Designing a nanobody against serine O-acetyltransferase

The target is serine O-acetyltransferase from Clostridium perfringens, an enzyme of cysteine biosynthesis.

Target sequence: MSAYKLYRLSRYFYEKNIVVISKILVKLNKVINNCYIPYTAEIGVGTEFAYGGIGVVIHDKSIIGENCIIGQGITIGGRGIHGGPPIIGNNVFIGAGSRLIGDFKIGDFAQIGVNSVVIKEVPEYSVVAGIPARIIKRLDKYEN

Starting nanobody: EVQLVESGGGLVQAGGSLRLSCVASGITLSEDFTAWYRQPPGNERDWVATIAFDIEKEADSVKGRFTVSRDNAKNTLYLQMNSLEPEDTATYYCWDNAALIWGQGTLVTVSS

Predicted complex (target, then binder):
Amino acid sequence: MSAYKLYRLSRYFYEKNIVVISKILVKLNKVINNCYIPYTAEIGVGTEFAYGGIGVVIHDKSIIGENCIIGQGITIGGRGIHGGPPIIGNNVFIGAGSRLIGDFKIGDFAQIGVNSVVIKEVPEYSVVAGIPARIIKRLDKYEN
Amino acid sequence: EVQLVESGGGLVQAGGSLRLSCVASGITLSEDFTAWYRQPPGNERDWVATIAFDIEKEADSVKGRFTVSRDNAKNTLYLQMNSLEPEDTATYYCWDNAALIWGQGTLVTVSS
């Protein structure tokens, strides 16, 4: 059973106030799929986890939009006293191994490069990469 | 030199099919984000379809009609376009996130 399906089931029971089952399903997801996707996270329709979600760790308060691609081994989390997690828009690509840490927004159609550390806002249609991540390119504009 | 070269565009009647190819040279197409975009005449470049890792996604406007695929042995990204409509008329571009490059584009014209 995929990480996404176990998450959706855990969310369903959470919304029915059967939290014990939700907790069991999150734990089962950790054992079966090697991921942490809490039932309290809000994850939009059509968002998919690469390779079944291996190594994905998602913060309890996460908000992830629709139709995103979430790479393996990523972390979405808080940044201590700086708050978080980030709010992630729609159609966002999160490259494998990336760390999205802090209180900011990631705009629609943003692309996060592999192994990036994102600690600041990412505008829509932007490509960011690096440690710390920086804007590399804009996809809603072409120069020639 | 690193480049992406699209091919397979042309003139086709509504309801017809085309298969676009994007051949990479100077790099290996990564398991990262590789995608098709299109630019209709006089409009901005819009996302069409993506392959990333083991995930294939298509935009809602083409879902069920277009299929993206990749052949690693040929270092090639494909876009199979079926049930073409005049609104699909555009220059189609290949984009690779790892190399941060666009191809030159291939024109698709769908006549009514």
């Amino acid at each position: 059973m995929s990480a996404y399906k176990l998450y959706r089931l855990s969310r369903y029971f959470y919304e029915k106030n059967i939290v014990v089952i939700s907790k069991i399903l999150v734990k089962l997801n950790k054992v079966i799929n090697n991921c942490y996707i809490p039932y309290t996270a809000e994850i939009g329709v059509g968002t998919e986890f690469a390779y079944g979600g291996i190594g994905v760790v998602i913060h309890d308060k996460s908000i992830i939009g629709e139709n995103c691609i979430i790479g393996q081994g990523i972390t979405i989390g808080g940044r201590g006293i700086h708050g978080g997690p980030p709010i992630i828009g729609n159609n966002v690509f999160i490259g494998a191994g990336s760390r999205l840490i802090g209180d900011f927004k990631i705009g629609d159609f943003a692309q996060i490069g592999v192994n990036s550390v994102v600690i600041k806002e990412v505008p829509e249609y932007s490509v960011v990469a690096g440690i710390p991540a920086r804007i590399i390119k804009r996809l809603d504009k072409y120069e020639n | 030199e690193v480049q992406l070269v699209e091919s397979g565009g042309g003139l086709v009647q509504a309801g017809g099919s085309l298969r676009l190819s994007c051949v990479a040279s100077g790099i290996t197409l990564s398991e990262d984000f590789t995608a098709w975009y299109r630019q209709p005449p006089g409009n901005e470049r819009d996302w069409v379809a993506t392959i990333a890792f083991d995930i294939e996604k298509e935009a809602d406007s083409v879902k069920g009609r277009f299929t993206v695929s990749r052949d690693n042995a040929k270092n090639t990204l494909y876009l199979q376009m079926n049930s073409l409509e005049p609104e699909d008329t555009a220059t189609y571009y290949c984009w690779d996130n790892a190399a941060l490059i666009w191809g030159q584009g291939t024109l698709v014209t769908v006549s009514s």

The site consists mostly of loops, including target residues G46 to G52, I69, F93, Q111 and Y142, with V127, I136 and K137 on strands. Numbering is sequential along each chain and follows no antibody scheme. All structures and binding changes here are predictions, not measurements. Each round mutates the current lead, initially the starting nanobody, and is compared with it.

Round 1. Do I to H at position 55, K to H at position 57 and L to Y at position 100 reduce affinity?

Result: Yes, predicted affinity falls sharply. Both CDR2 histidines hydrogen bond to target E48, but the salt bridge to it disappears, as does position 55's packing against target F49, A50 and I69. These losses may outweigh Y100's added contact with target V127.

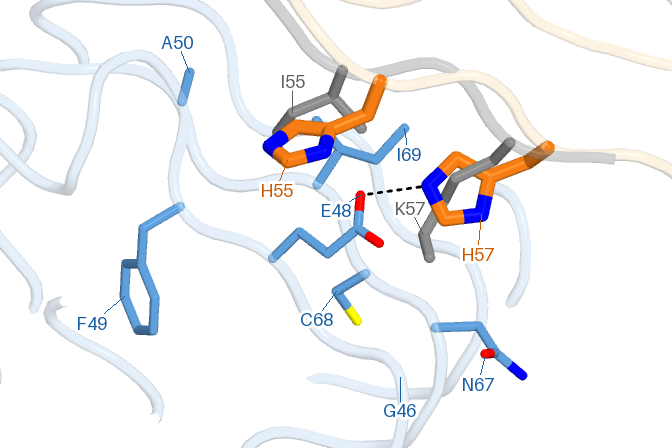
Positions 55 and 57 changing to H near target E48 and I69, with old side chains gray, new ones orange and target residues blue. Only one of the repeated predictions is pictured each time, with dashes for its possible hydrogen bonds; only those that persist from model to model count as bonds in the text.

Round 2. Is a colleague right that N to L at position 97 weakens binding?

Result: No, modelled binding is stronger, and this becomes the current lead. In CDR3, N97 hydrogen bonds to target Q111, whereas leucine lies against target F93, Q111 and V127. Covering this largely nonpolar patch is probably worth more than the hydrogen bond.

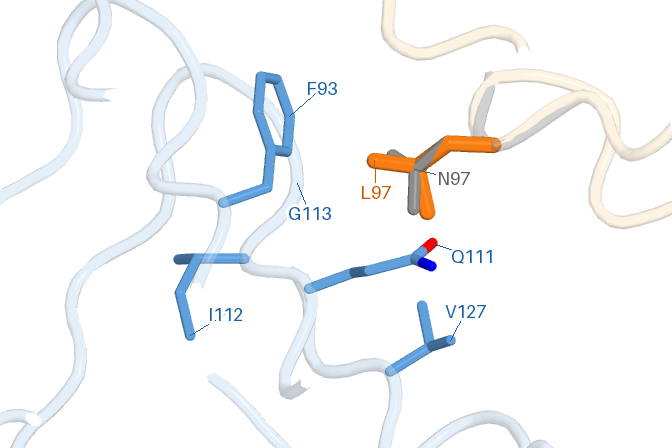
N to L at position 97, beside target F93, Q111 and V127.

Round 3. Is E to K at position 56 likely to harm binding?

Result: No, it is predicted to be neutral, and the lead stays. Either side chain only grazes target E48, which may explain why reversing the charge matters so little.

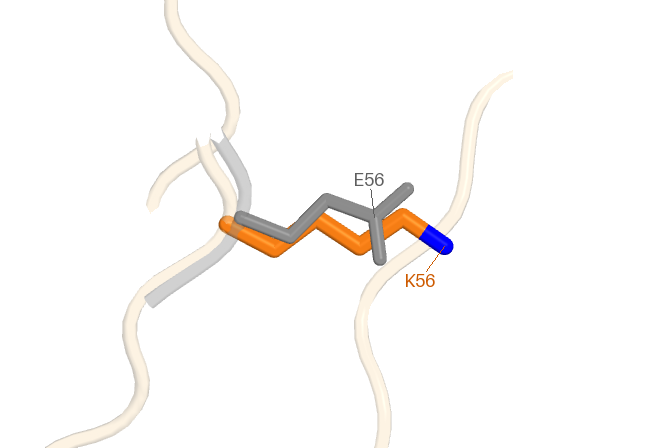
E to K at position 56, with no target residue close enough to draw.

Round 4. Do D to Q at position 54 and L to F at position 97 favour or disfavour complex formation?

Result: They strongly disfavour it in the prediction. D54 rests on target A50 and Y51 and hydrogen bonds to the Y51 backbone, while glutamine makes no lasting contact. F97 keeps leucine's partners and adds target G113, so position 54 is the more obvious suspect, though neither mutation is tested alone.

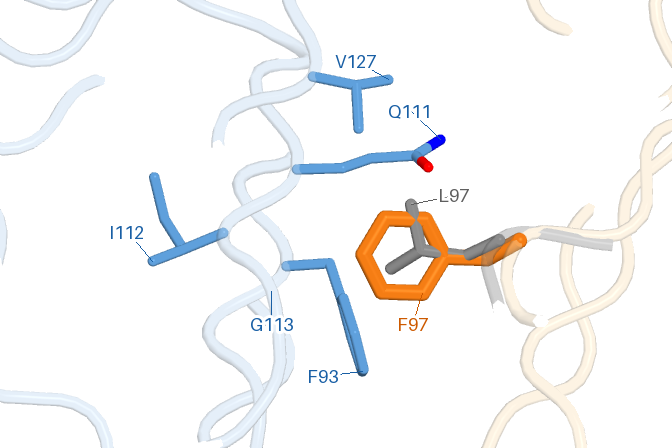
L to F at position 97, near target F93, Q111, G113 and V127.

Round 5. Do F to E at position 33, F to Y at position 53 and K to Y at position 57 lower affinity?

Result: Yes, computed affinity drops greatly, and the nanobody has no reliable placement. New contacts cannot be read, but the mutations put a charge where a ring meets target F93 and remove the lysine that pairs with target E48. Either could be costly.

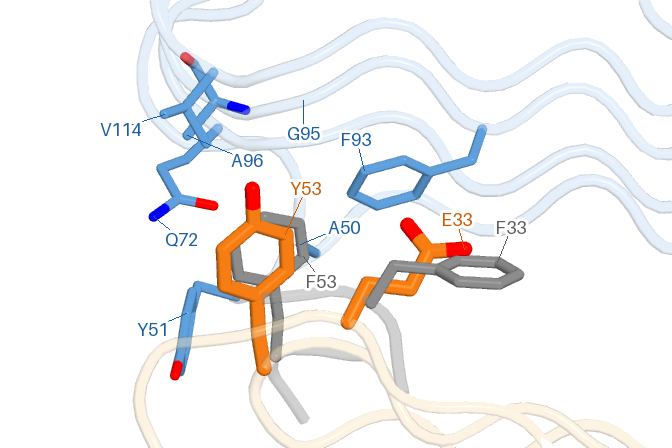
F to Y at position 53 and F to E at position 33, laid onto the lead's pose near target Y51, F93 and A96.

Round 6. Would a colleague be correct to expect poorer binding from F to Y at position 33, D to N at position 54 and I to T at position 55?

Result: Yes, predicted binding is weaker. Y33 keeps the ring's contacts, but N54, despite resembling aspartate, lets go of target A50 and Y51. The smaller, more polar T55 loses target F49 and A50. A loosened CDR2 is the likely cause.

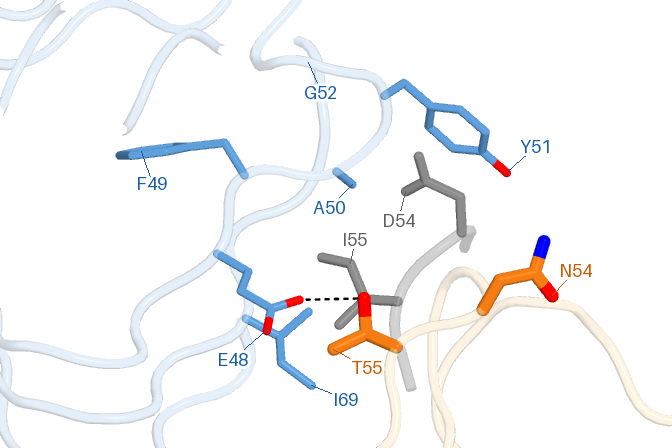
I to T at position 55 and D to N at position 54, beside target E48 to G52 and I69.

Round 7. Is F to Y at both positions 33 and 53 likely to be harmful?

Result: No, the pair is predicted to help and becomes the current lead. Both rings keep their partners, and Y53 adds a hydrogen bond to the backbone of target A96, plausibly through its new hydroxyl. Binder D32 also reaches target V114. Each mutation has appeared in a losing combination, so a group's failure need not condemn every member.

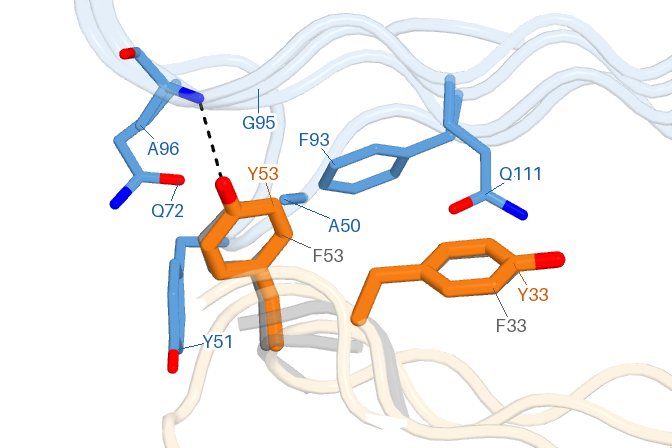
F to Y at positions 53 and 33, among target Y51, F93, A96 and Q111.

Round 8. Is the complex favoured or disfavoured by D to M at position 32, Y to T at position 33 and I to Y at position 55?

Result: It is heavily disfavoured in the model, with no dependable binding arrangement. Threonine removes the ring against target F93 and Q111, and tyrosine may crowd isoleucine's place beside target A50 and I69, but the cause remains uncertain.

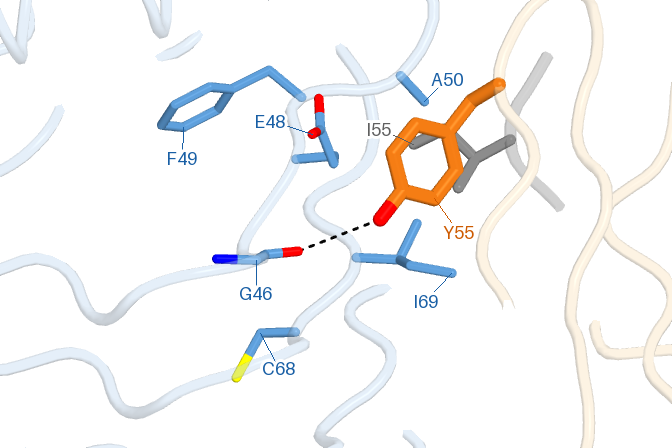
I to Y at position 55, near target E48, F49, A50 and I69.

Round 9. Do I to L at position 55 and K to R at position 57 reduce affinity?

Result: Yes, predicted affinity decreases. Arginine keeps the salt bridge to target E48 and adds hydrogen bonds to the backbone of target N67 and C68. Leucine, branching further out than isoleucine, loses target F49 and I69. The extra hydrogen bonds may not repay that packing, although arginine could carry its own cost.

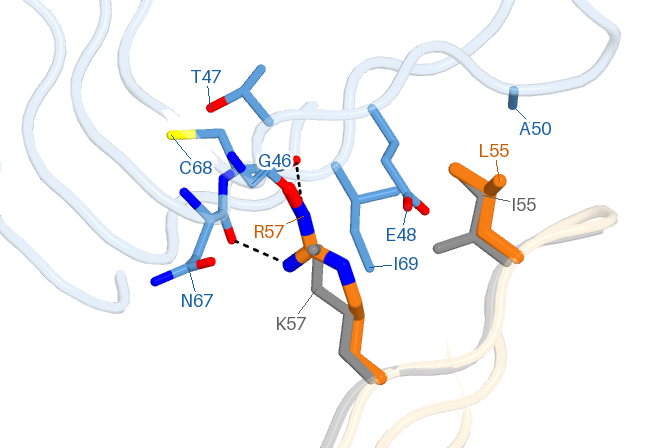
K to R at position 57 and I to L at position 55, beside target E48, N67, C68 and I69.

Round 10. Does K to V at position 57 weaken binding, as a colleague suspects?

Result: Yes, modelled binding is poorer. Lysine stretches along target N67 and I69, pairs with E48 and hydrogen bonds to the G46 backbone. Short, uncharged valine merely brushes E48 and I69, suggesting that reach and charge matter here.

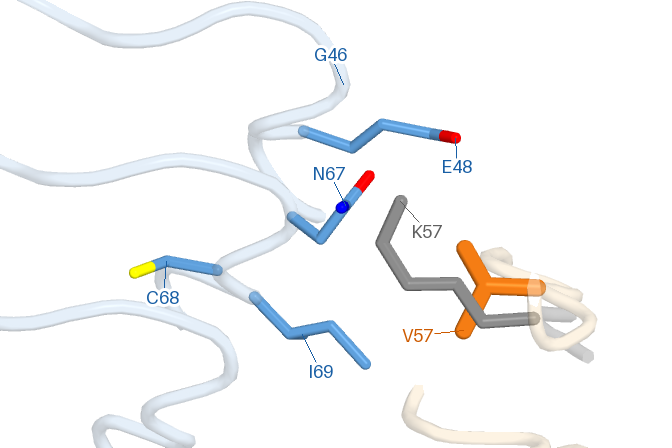
K to V at position 57, near target G46, E48, N67 and I69.

Round 11. Are T to V at position 34, A to S at position 98 and L to P at position 100 likely to hurt binding?

Result: No, a benefit is predicted, and this becomes the current lead. Proline keeps leucine's contact with target I136, adds K137 and may stiffen CDR3. Positions 34 and 98 have no stable target contact before or after. Binder framework residues E44 and R45 gain hydrogen bonds to target Y142, while others to target Y51 and Q111 are lost. No single mutation can be credited.

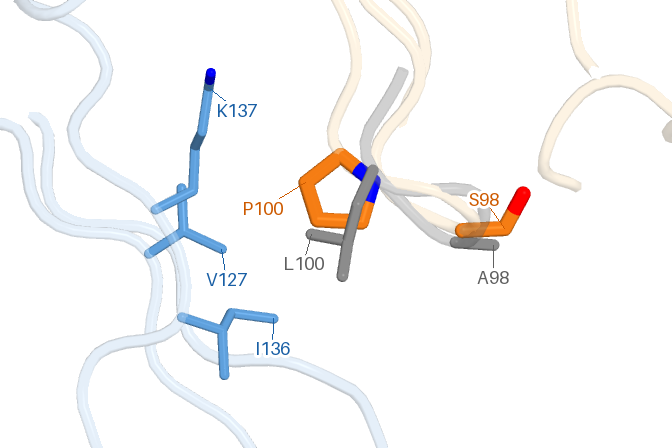
L to P at position 100 and A to S at position 98, near target V127, I136 and K137.

Round 12. Do D to E at position 32 and L to V at position 97 favour or disfavour association?

Result: The prediction strongly disfavours it. E32 still meets target V114, but V97 leaves target F93 and Q111, making only a backbone hydrogen bond to target K137. Binder R45 and P100 also lose target Y142 and I136, respectively. Valine may be too short to fill leucine's place.

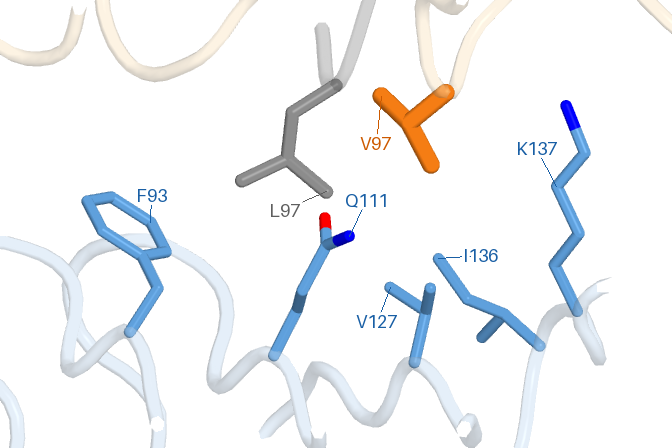
L to V at position 97, near target F93, Q111 and K137.

Round 13. Do I to V at position 55 and L to R at position 97 lower affinity?

Result: Yes, computed affinity declines. Both retain their partners and R97 adds target G113, so the local contacts explain little. Placing a charge against target F93 may be unfavourable, and the framework's hydrogen bonds to target Y142 disappear.

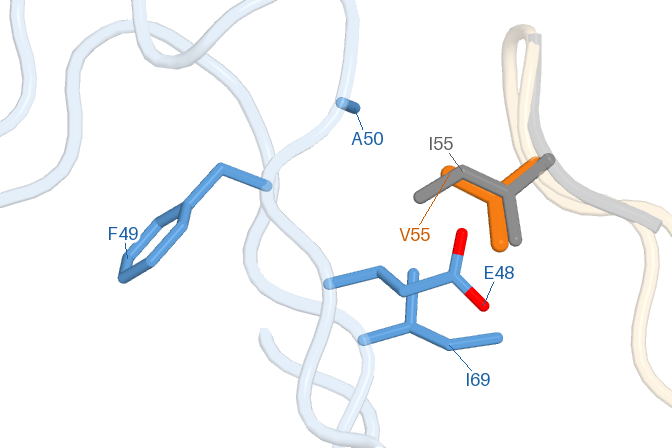
I to V at position 55, beside target E48, A50 and I69.

Round 14. Is a colleague right to expect weaker binding from Y to R at position 53, I to Q at position 55 and P to R at position 100?

Result: Yes, predicted binding is far weaker, and no trustworthy placement emerges. Flexible, polar side chains replace residues that sit against target Y51, F93, I69 and I136, probably a poor match for those largely nonpolar surfaces.

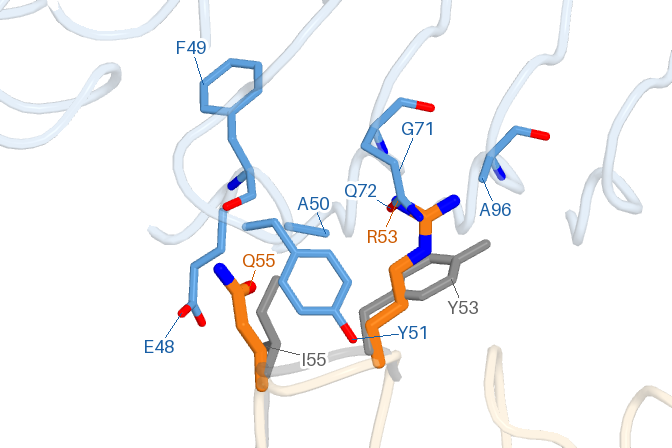
Y to R at position 53 and I to Q at position 55, laid onto the lead's pose near target E48, A50, Y51 and A96.

Round 15. Are Y to N at position 33, Y to W at position 53 and I to V at position 55 likely to be harmful?

Result: Yes, the predicted harm is large. N33 touches target F93 but loses Q111. W53 adds target G95 but gives up the hydrogen bond to A96, while V55 keeps its partners. The lost ring at 33 and hydroxyl at 53 may both contribute.

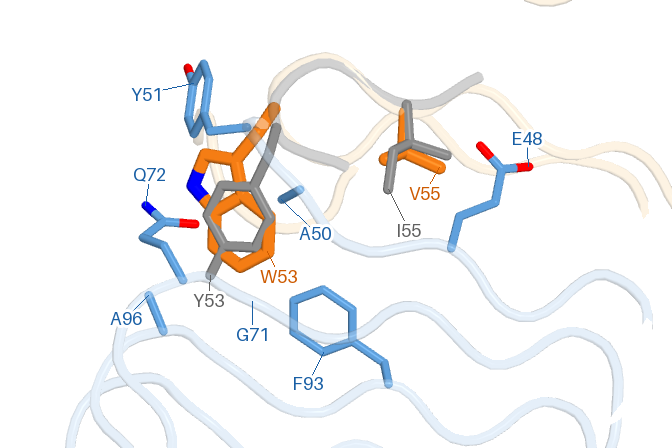
Y to W at position 53 and I to V at position 55, among target A50, Y51, F93 and A96.

Round 16. Is complex formation favoured or disfavoured by Y to T at position 33 and P to A at position 100?

Result: It is strongly disfavoured in the model. T33 loses target Q111, and A100 trades packing on target I136 and K137 for a backbone hydrogen bond to K137. Binder D32 and R45 also release target V114 and Y142, respectively. The smaller side chains probably leave too much surface uncovered.

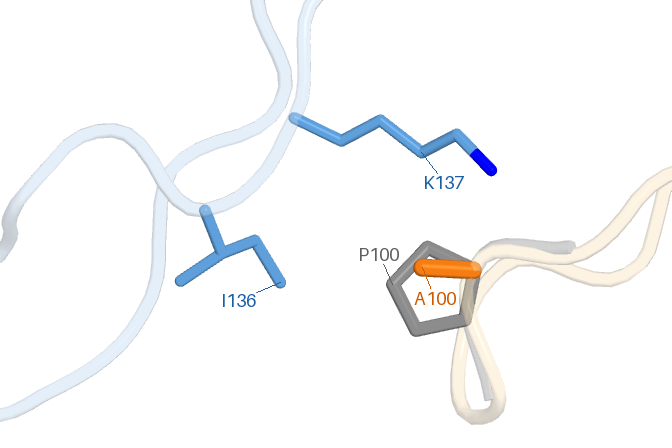
P to A at position 100, beside target I136 and K137.

Round 17. Does K to S at position 57 reduce affinity?

Result: Yes, predicted affinity falls steeply. Serine only skims target I69, losing the salt bridge to E48 and the hydrogen bond to G46. As with valine, a short, neutral side chain seems unable to do lysine's job.

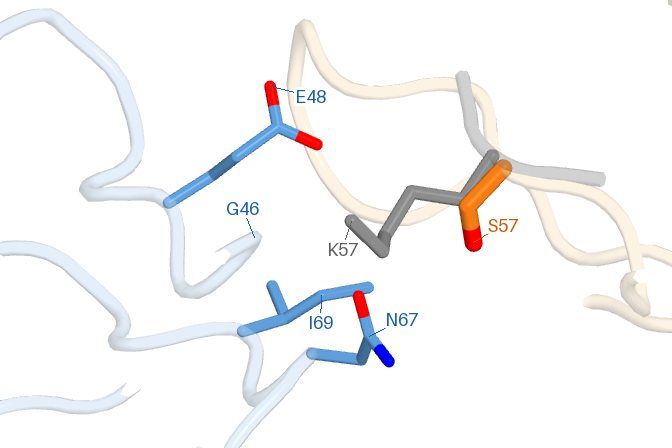
K to S at position 57, near target G46, E48, N67 and I69.

The best design is the lead from round 11, which also carries the mutations of rounds 2 and 7. It is predicted to bind far better than the starting nanobody, with a confidently modelled interface.

Final nanobody: EVQLVESGGGLVQAGGSLRLSCVASGITLSEDYVAWYRQPPGNERDWVATIAYDIEKEADSVKGRFTVSRDNAKNTLYLQMNSLEPEDTATYYCWDLSAPIWGQGTLVTVSS

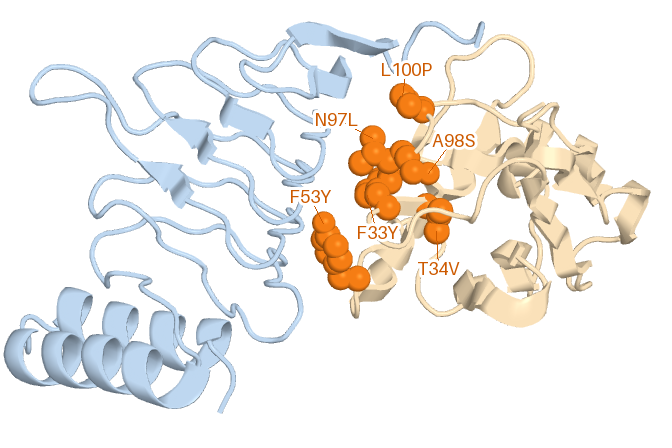
The final complex, with the target pale blue, the binder pale orange and side chains that differ from the start as orange spheres.

Against this target, the predictions favour nonpolar packing secured by well-placed polar contacts. The clearest evidence, from single mutations, supports leucine over asparagine at binder position 97, against target F93 and Q111, and a long, positive lysine at 57, reaching target E48 and G46. Position 56 tolerates either charge.

Combined mutations point to an aromatic ring at binder position 33 over target F93 and Q111, tyrosine at 53 bonding to target A96, aspartate at 54 holding target Y51, isoleucine at 55 against target A50 and I69, and proline at 100 on target I136 and K137. Binder E44, R45, W95 and W102, never varied, cover the region around target L139 and Y142. The predictions argue against short, neutral residues at 57 and, less directly, against losing the ring at 33, replacing D54 or I55 even with close relatives, and putting charges on the nonpolar patches.